Side-chain changes in a minibinder against the monooxygenase HmoA

A surface that mixes hydrocarbon with charged and polar groups poses a chemical problem: a binder must cover the former without stripping the latter of water and leaving them unpaired. The site studied here, on the bacterial heme-degrading monooxygenase HmoA, was such a surface, with leucine, methionine and proline lying among aspartates and glutamines. The starting binder, 91 residues long, met it with two helices.

The target sequence was: MIVTVFRSRLKDEGRADYFDLAPQMGALAQTMPGYRSHKVFTAEDGERVVIVEFDDEASQHDWSVNPLHVDAKKQGRANFYAEYSVQVCEVRRESRFKAGGS

The starting binder sequence was: HKSYSEEAFRRDRARMRKVMRIAVKIIRRARRRAASSSSSSSSGGAVRSTIRSALEYFRTMAKKFGRNLAKTPEGARLLREQRRRLREAAQ

This is the structural model for those sequences.
């Protein structure tokens, strides 16, 4: 399993436009072969973290070169992000817990 | 129809319907942004680039999920209609 950790801080300008585009990229990701999940987190200091999970490296690569995703990344660099970082990680170990029986 | 289950058909059809909805929504966003821009030449280039990207995305997904759909009458009709709608959105 491949996990992408995308950390960012938004500029003051263009926030409304970012919040219009970002859900479309989430929906786009969900159509990709090997997509497992994604979730967006916002820290108290305003830092945003997006975690996206794909089955394997090939699936994550296909997402990274999706032409609509590439176009959105260009818009992000030009208009939305003050800063960001991306880590593409292979999951070495996983443990799960769910409280209760339902 | 040979080894193509009804559940696989429904899954592929749902996937292609979602692909189309997203492609159209993204094109509509690009047109809205161009309509509010002060430079029509620059905006026109951005819209054309987005449409090209949406067509490429659709083509890739249709190869992946539409292959077996295309072998059925209903699936073939769906894919033809989706291609037509994307061409119209491209104009």
């Amino acid at each position: 399993m491949i996990v992408t950790v995308f950390r960012s801080r938004l500029k003051d300008e263009g926030r409304a436009d970012y919040f219009d585009l970002a859900p479309q990229m989430g929906a786009l990701a969900q159509t990709m072969p090997g997509y497992r999940s994604h979730k967006v987190f916002t820290a108290e200091d305003g830092e945003r973290v997006v975690i996206v999970e794909f089955d394997d490296e090939a699936s994550q690569h296909d997402w990274s070169v999706n032409p609509l995703h590439v176009d959105a990344k260009k818009q992000g660099r030009a208009n939305f992000y003050a800063e960001y970082s991306v880590q593409v990680c292979e999951v070495r170990r996983e443990s799960r817990f769910k409280a209760g029986g339902s | 129809h040979k080894s193509y289950s009804e559940e696989a058909f429904r899954r592929d059809r749902a996937r292609m319907r979602k692909v189309m909805r997203i492609a159209v929504k993204i094109i509509r966003r690009a047109r809205r942004r161009a309509a509010s821009s002060s430079s029509s030449s620059s905006s026109g280039g951005a819209v054309r680039s987005t449409i090209r990207s949406a067509l490429e995305y659709f083509r890739t997904m249709a190869k992946k999920f539409g292959r077996n759909l295309a072998k059925t009458p209903e699936g073939a009709r769906l894919l033809r209609e989706q291609r037509r709608r994307l061409r119209e959105a491209a104009q």

All structures were predicted, and all outcomes came from comparing those predictions rather than from measurement. Each design was built on and judged against the best so far, called the baseline. Changed residues always belong to the binder, and the partners they contact to the target.

The first design combined Arg15 to Ile, Ile22 to Tyr and Phe65 to Leu, and it ranked far worse. No binding arrangement could be predicted reliably. In the baseline, Arg15 had hydrogen-bonded to the backbone of the target's Thr31, Ile22 had rested against Ala27 and Leu28, and Phe65 had covered Pro33. Isoleucine cannot supply that side-chain bond and tyrosine may have been too bulky, but these effects could not be separated.

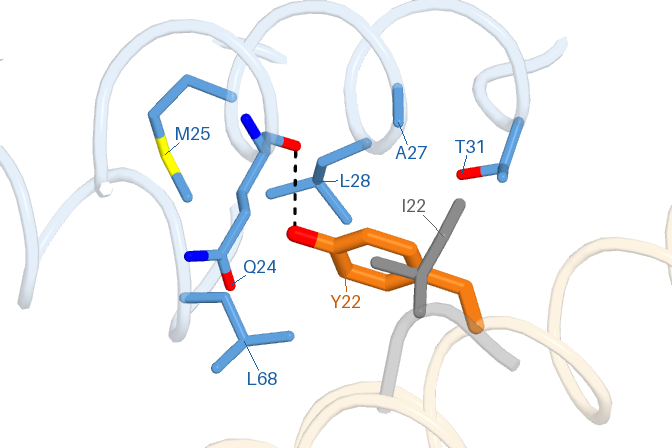
Ile22 to Tyr near the target's Ala27, Leu28 and Thr31, with the old side chain gray, the new one orange and target residues blue. Only one of the repeated predictions is pictured each time, with dashes for its possible hydrogen bonds; the text follows the consensus of the predictions, so the two can differ.

Arg33 to Leu, Ala54 to Pro and Glu56 to His together ranked far lower, leaving the binder's placement uncertain. Arg33 had formed a salt bridge with the target's Asp17, Ala54 had grazed Leu68, and Glu56 had lain against Pro67. Proline lacks the backbone hydrogen that a helix needs, so a distorted second helix was one possible cause.

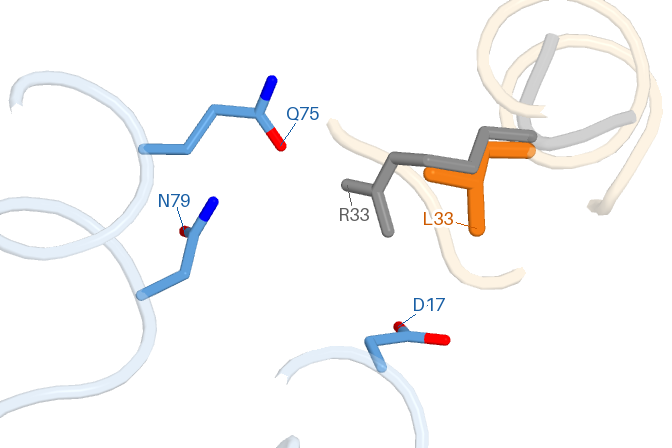
Arg33 to Leu, with the target's Asp17, Gln75 and Asn79.

Val19 to Tyr, made alone in the first helix, was expected to hurt greatly. Valine had sat against the target's Thr31, whereas the tyrosine variant had no dependable position on the target. The helices probably approached too closely here to admit an aromatic ring.

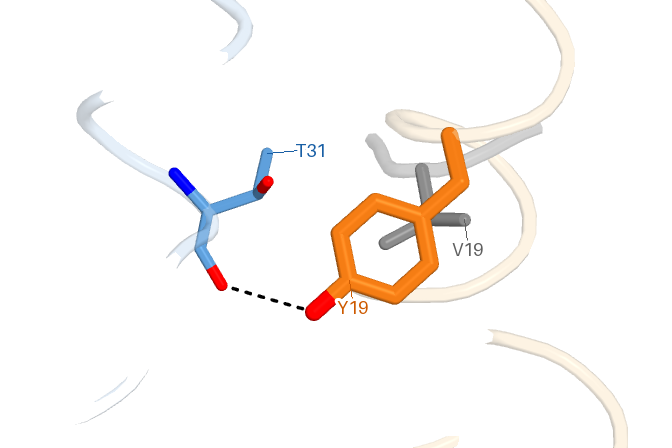
Val19 to Tyr beside the target's Thr31.

With Ser53 to Leu, in the second helix, the design ranked far worse. Serine had touched the target's Pro67 and Leu68 and hydrogen-bonded to Asp71. Leucine reached the same residues but offered the carboxylate only hydrocarbon. The binder's Ile26, Glu56 and Met61 also lost contacts, suggesting that the larger side chain wedged the surfaces apart.

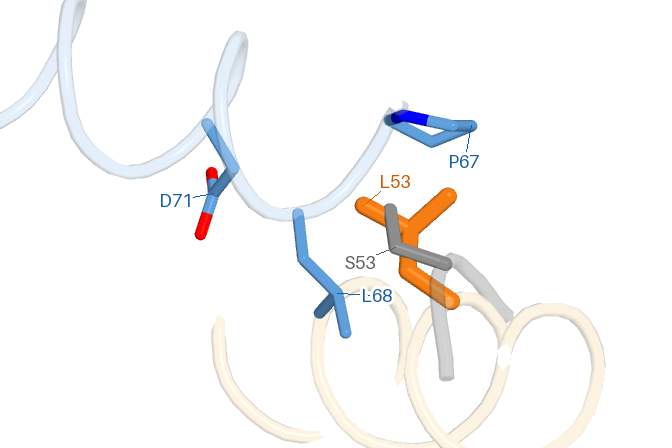
Ser53 to Leu among the target's Pro67, Leu68 and Asp71.

Ser53 to Ala, Tyr57 to Leu and Lys64 to Ile jointly ranked far lower, and no trustworthy complex emerged. The changes removed the hydroxyls that had bonded to the target's Asp71 and Thr31, the ring that had covered Leu28 and Leu68, and the lysine beside Pro33. Which loss mattered most remained unknown.

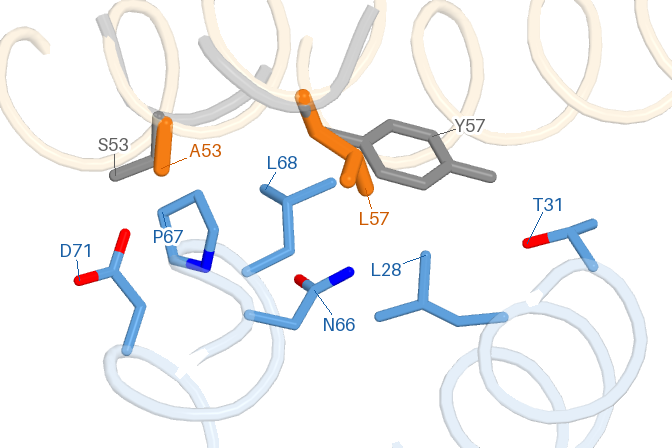
Tyr57 to Leu and Ser53 to Ala, laid onto the earlier design's pose, with the target's Leu28, Thr31, Pro67, Leu68 and Asp71.

The combination of Arg29 to Asn, Ala54 to Trp and Lys64 to Val was expected to hurt severely. Again the binder could not be placed reliably. Arg29 had paired with the target's Asp17 and Asp20, leaned on Leu21 and hydrogen-bonded to Gln75, a span beyond the short, neutral asparagine. Tryptophan may also have crowded Leu68, while valine shortened the side chain facing Pro33.

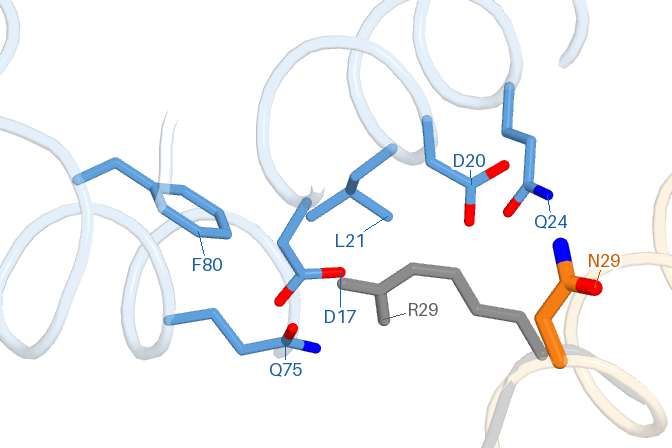
Arg29 to Asn, laid onto the earlier design's pose, with the target's Asp17, Asp20, Leu21 and Gln75.

Glu56 to Ile ranked better and became the baseline. Both side chains lay against the target's Pro67, so the gain came without a new partner. A proline ring offers a carboxylate nothing to bond with, and isoleucine presumably made a better nonpolar cover for it.

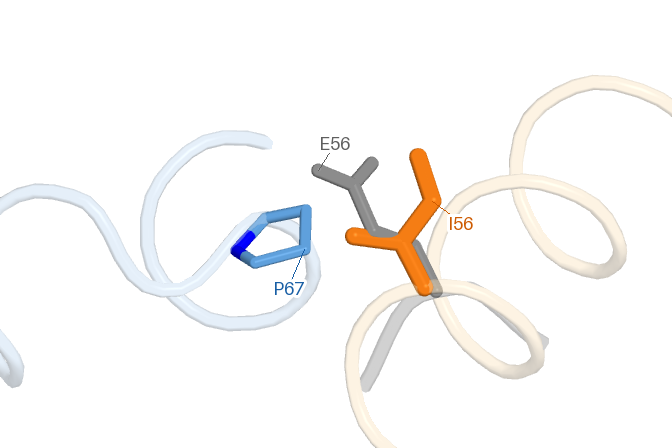
Glu56 to Ile against the target's Pro67.

Lys18 to Leu, on this new baseline, ranked worse. Leucine kept the contact with the target's Thr31 but lost the hydrogen bond to Gln30. The position seemed to suit lysine, which can rest its carbon chain on one residue while its amine reaches another.

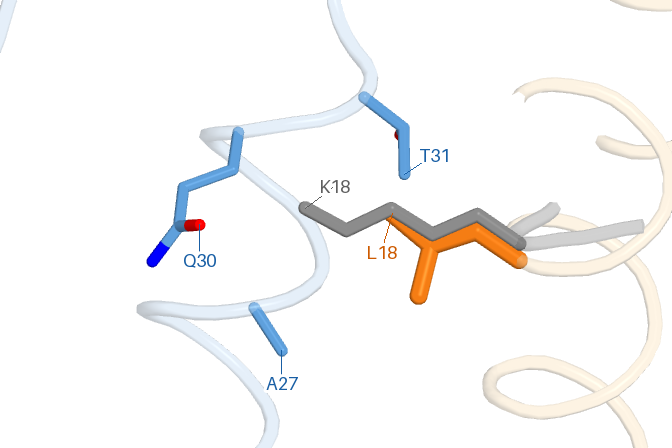
Lys18 to Leu, with the target's Ala27, Gln30 and Thr31.

Lys25 to Ile, Ile26 to Met and Arg33 to Ala left the ranking about the same, and the baseline stood. Isoleucine at 25 met the target's Gln24 more fully, and methionine at 26 traded Leu28 for Leu21 while keeping Gln24, Met25 and Leu68. Alanine made no lasting contact, and the salt bridges from the binder's Arg29 and Arg33 to Asp17, and from Arg32 to Asp20, disappeared. Either they contributed little or the new packing offset their loss.

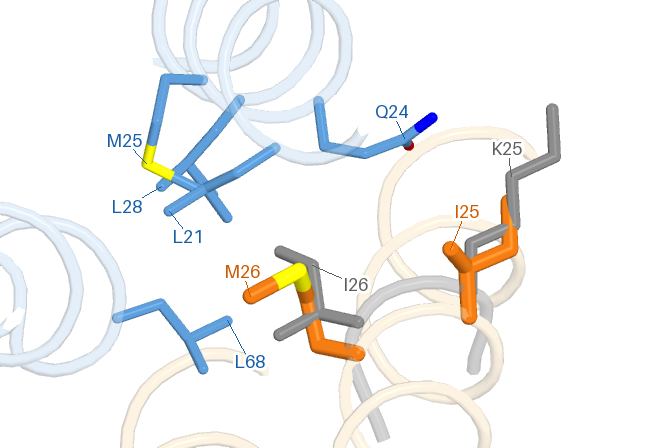
Ile26 to Met and Lys25 to Ile, with the target's Leu21, Gln24, Met25, Leu28 and Leu68.

Ser53 to Tyr ranked far lower. The ring touched the target's Pro67, Leu68 and Asp71, but despite its hydroxyl it did not reproduce serine's hydrogen bond, and the binder's Ile56 came away from Pro67. As with leucine, the likely difficulty was bulk.

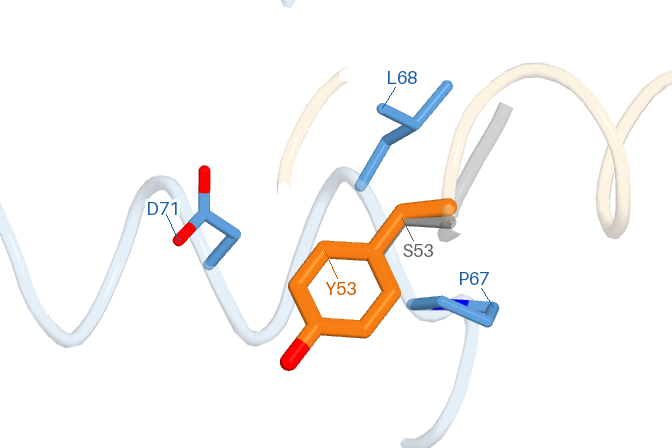
Ser53 to Tyr, with the target's Pro67, Leu68 and Asp71.

Ile22 to Glu, Ala54 to Tyr and Lys64 to Leu were together expected to hurt badly. The predicted placement was unreliable. Glutamate put a charge where isoleucine had met the target's nonpolar Ala27 and Leu28, and tyrosine added bulk near Leu68. Leucine could not keep the salt bridge to Asp62 that Lys64 made in this baseline, although no change was individually shown to be responsible.

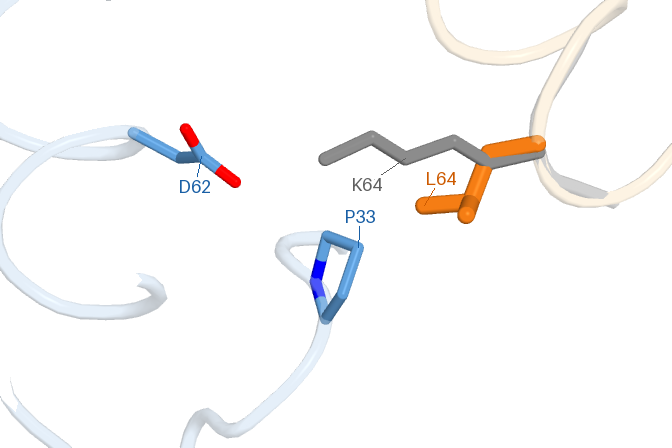
Lys64 to Leu, laid onto the earlier design's pose, with the target's Pro33 and Asp62.

A design with Val19 to Thr, Ser39 to Leu and Tyr57 to Met ranked about level with the baseline and was not kept. Threonine, close to valine in size, retained the contact with the target's Thr31 and added a hydrogen bond. Methionine lost tyrosine's bond to Thr31 but still covered Leu28 and Leu68, and also reached Pro67. Position 39, in a loop, stayed clear of the target. The binder's bonds from Lys18 to Gln30 and Ser53 to Asp71 also lapsed, so neither appeared indispensable.

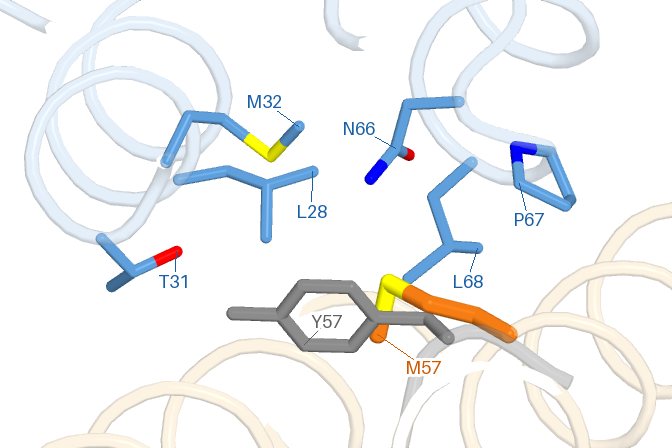
Tyr57 to Met, with the target's Leu28, Thr31, Pro67 and Leu68.

Ala54 to Gly made little difference to the ranking and was not adopted. Like alanine, glycine only brushed the target's Leu68, while the hydrogen bond to Asp71 passed from the binder's Ser53 to Thr50. The methyl group apparently contributed little.

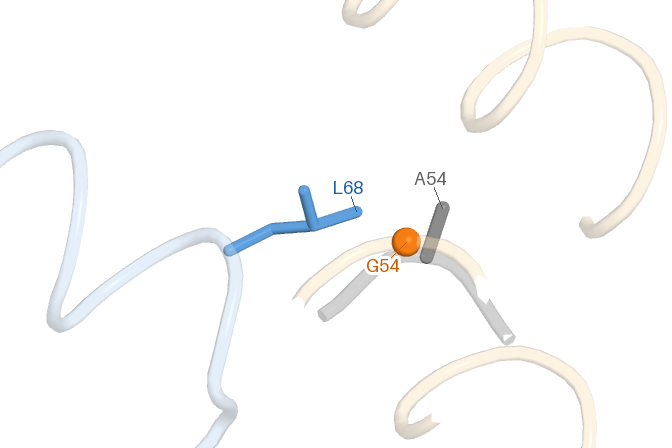
Ala54 to Gly near the target's Leu68.

Arg29 to Lys, Ser49 to Leu and Phe65 to Ala ranked far worse as a set. Lysine kept the salt bridge to the target's Asp20 but let go of Asp17, Leu21, Gln24 and Gln75, suggesting that charge alone could not replace arginine's broad, flat end group. Alanine no longer reached Pro33, another plausible cost, and position 49 remained marginal to Asp71.

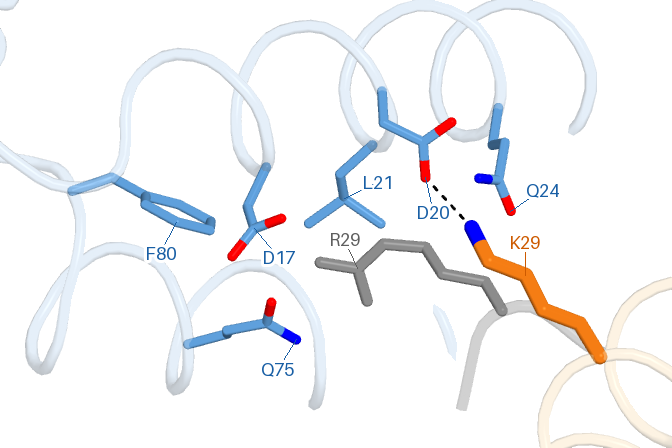
Arg29 to Lys, with the target's Asp17, Asp20, Leu21, Gln24 and Gln75.

Ile22 to Leu was expected to hurt. Leucine still met the target's Ala27 and Leu28, though the binder's Ile26 lost touch with Gln24. The contacts explained little, but since the two residues are isomers, branching close to the backbone may have given the better fit.

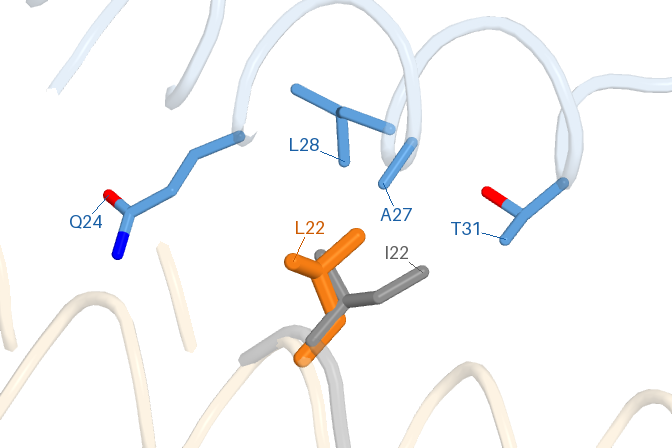
Ile22 to Leu, with the target's Gln24, Ala27, Leu28 and Thr31.

When Lys18 to Ala, Ile22 to Leu and Arg29 to Lys were combined, the design ranked far lower. Alanine gave up the target's Gln30 and Thr31, leucine stayed on Ala27 and Leu28, and lysine again held only Asp20. The drop exceeded that for leucine alone, implicating one or both of the other changes.

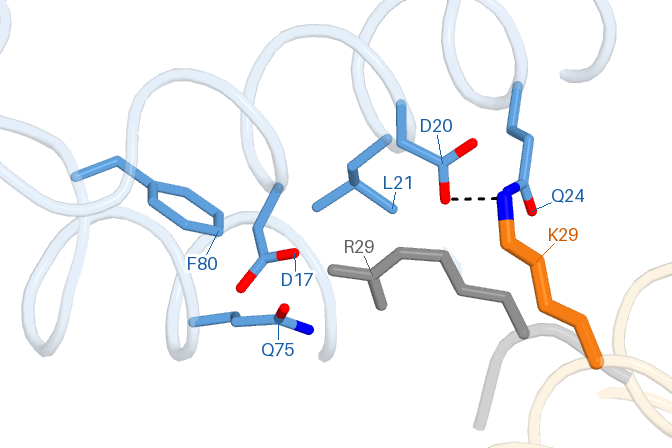
Arg29 to Lys, with the target's Asp17, Asp20, Leu21 and Gln75.

Met61 to Asn ranked far worse by itself. Methionine had reached from the second helix to the target's loop residues Met32 and Pro33, and with asparagine no convincing complex was predicted. A short polar amide probably suited this nonpolar patch poorly, and may also have weakened the binder's helix.

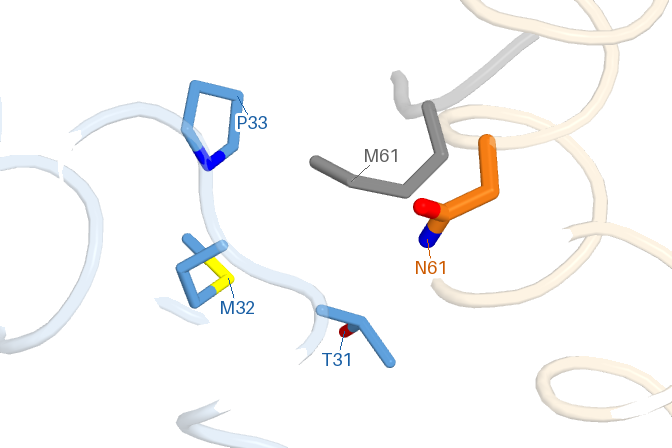
Met61 to Asn, with the target's Thr31, Met32 and Pro33.

Lys18 to Thr, Arg29 to Phe and Tyr57 to Ser were expected to hurt considerably. The binder shifted on the target. Threonine met Ala27 instead of Gln30 and Thr31, and phenylalanine touched Asp17, Leu21 and Phe80 without any of arginine's polar bonds. Serine left Leu28 and Thr31 and bonded to Asp71 and the Pro67 backbone. These new contacts evidently did not compensate for the lost ones.

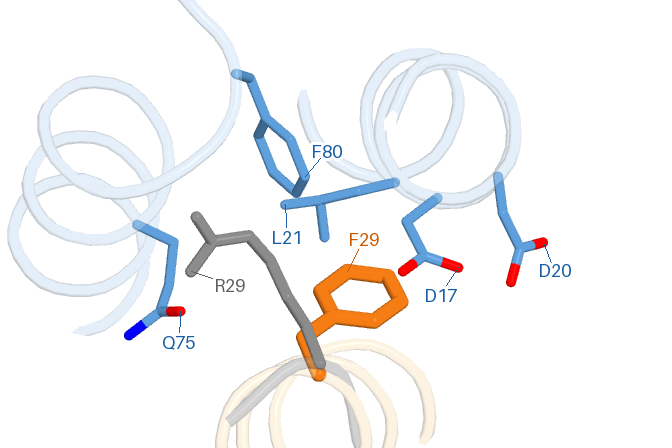
Arg29 to Phe, with the old binder laid onto the new pose, among the target's Asp17, Asp20, Leu21, Gln75 and Phe80.

Ile22 to Val, Arg29 to Trp and Lys64 to Leu ranked higher, and all three were carried forward. Valine, branched like isoleucine, kept the target's Ala27 and Leu28. Tryptophan gave up arginine's salt bridges but spread across Asp17, Asp20, Leu21, Gln75 and Phe80. It also hydrogen-bonded to the Asp17 backbone, which phenylalanine's ring cannot do. Leucine lost the salt bridge to Asp62 and only skimmed Pro33. Tryptophan's broad footprint was a plausible source of the gain, though no variant isolated it.

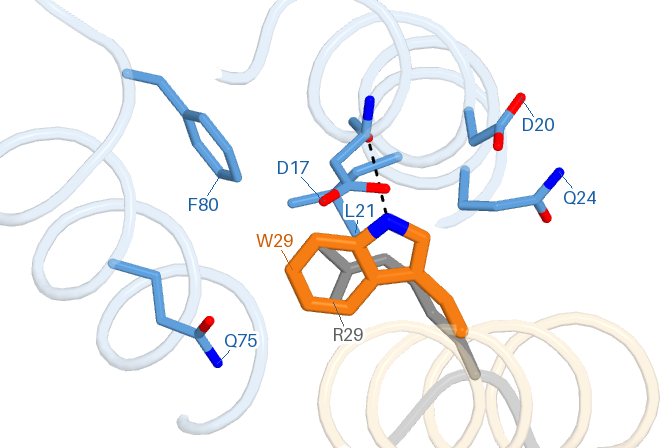
Arg29 to Trp, with the target's Asp17, Asp20, Leu21, Gln75 and Phe80.

This design was the best overall, carrying Ile22 to Val, Arg29 to Trp, Glu56 to Ile and Lys64 to Leu. It ranked far better than the starting binder, and its interface was predicted with confidence.

Its sequence was: HKSYSEEAFRRDRARMRKVMRVAVKIIRWARRRAASSSSSSSSGGAVRSTIRSALIYFRTMAKLFGRNLAKTPEGARLLREQRRRLREAAQ

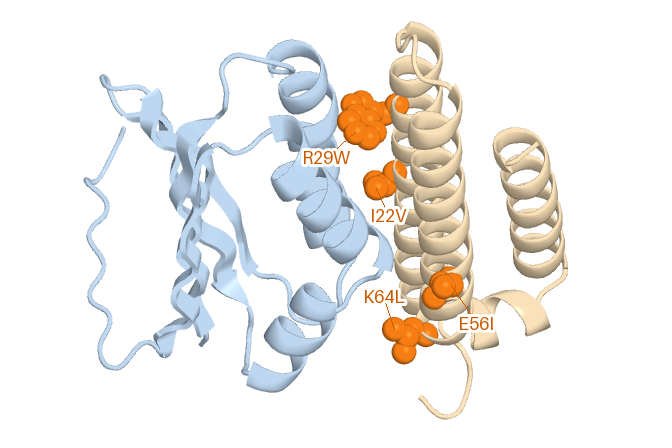
The whole final complex, with the target pale blue, the binder pale orange and side chains that differ from the start as orange spheres.

The predictions favored a binder that covered the target's nonpolar patches with closely fitted side chains. On the first helix, this meant a compact Val or Thr at 19 against Thr31, Ile or Val at 22 against Ala27 and Leu28, and Ile or Met at 26 against Leu68. Lysine was preferred at 18, beside Gln30. Position 29 appeared to need a broad side chain able to donate a hydrogen bond, with tryptophan in the best design reaching from Asp17 to Phe80.

On the second helix, the predictions favored small residues at 53 and 54, isoleucine at 56 over Pro67, Tyr or Met at 57 across Leu28 and Leu68, and methionine at 61. Arg15 and Phe65 stayed against the target's Thr31 and Pro33, but were never changed singly. The clearest things to avoid were bulk at 19 and 53, leucine at 18 and 22, and asparagine at 61. Charge at 22, lysine at 29 and proline or large rings at 54 were also suspect, on the weaker evidence of combined changes. Several salt bridges were lost without a net penalty, suggesting that predicted binding depended more on fit than on any one charge pair.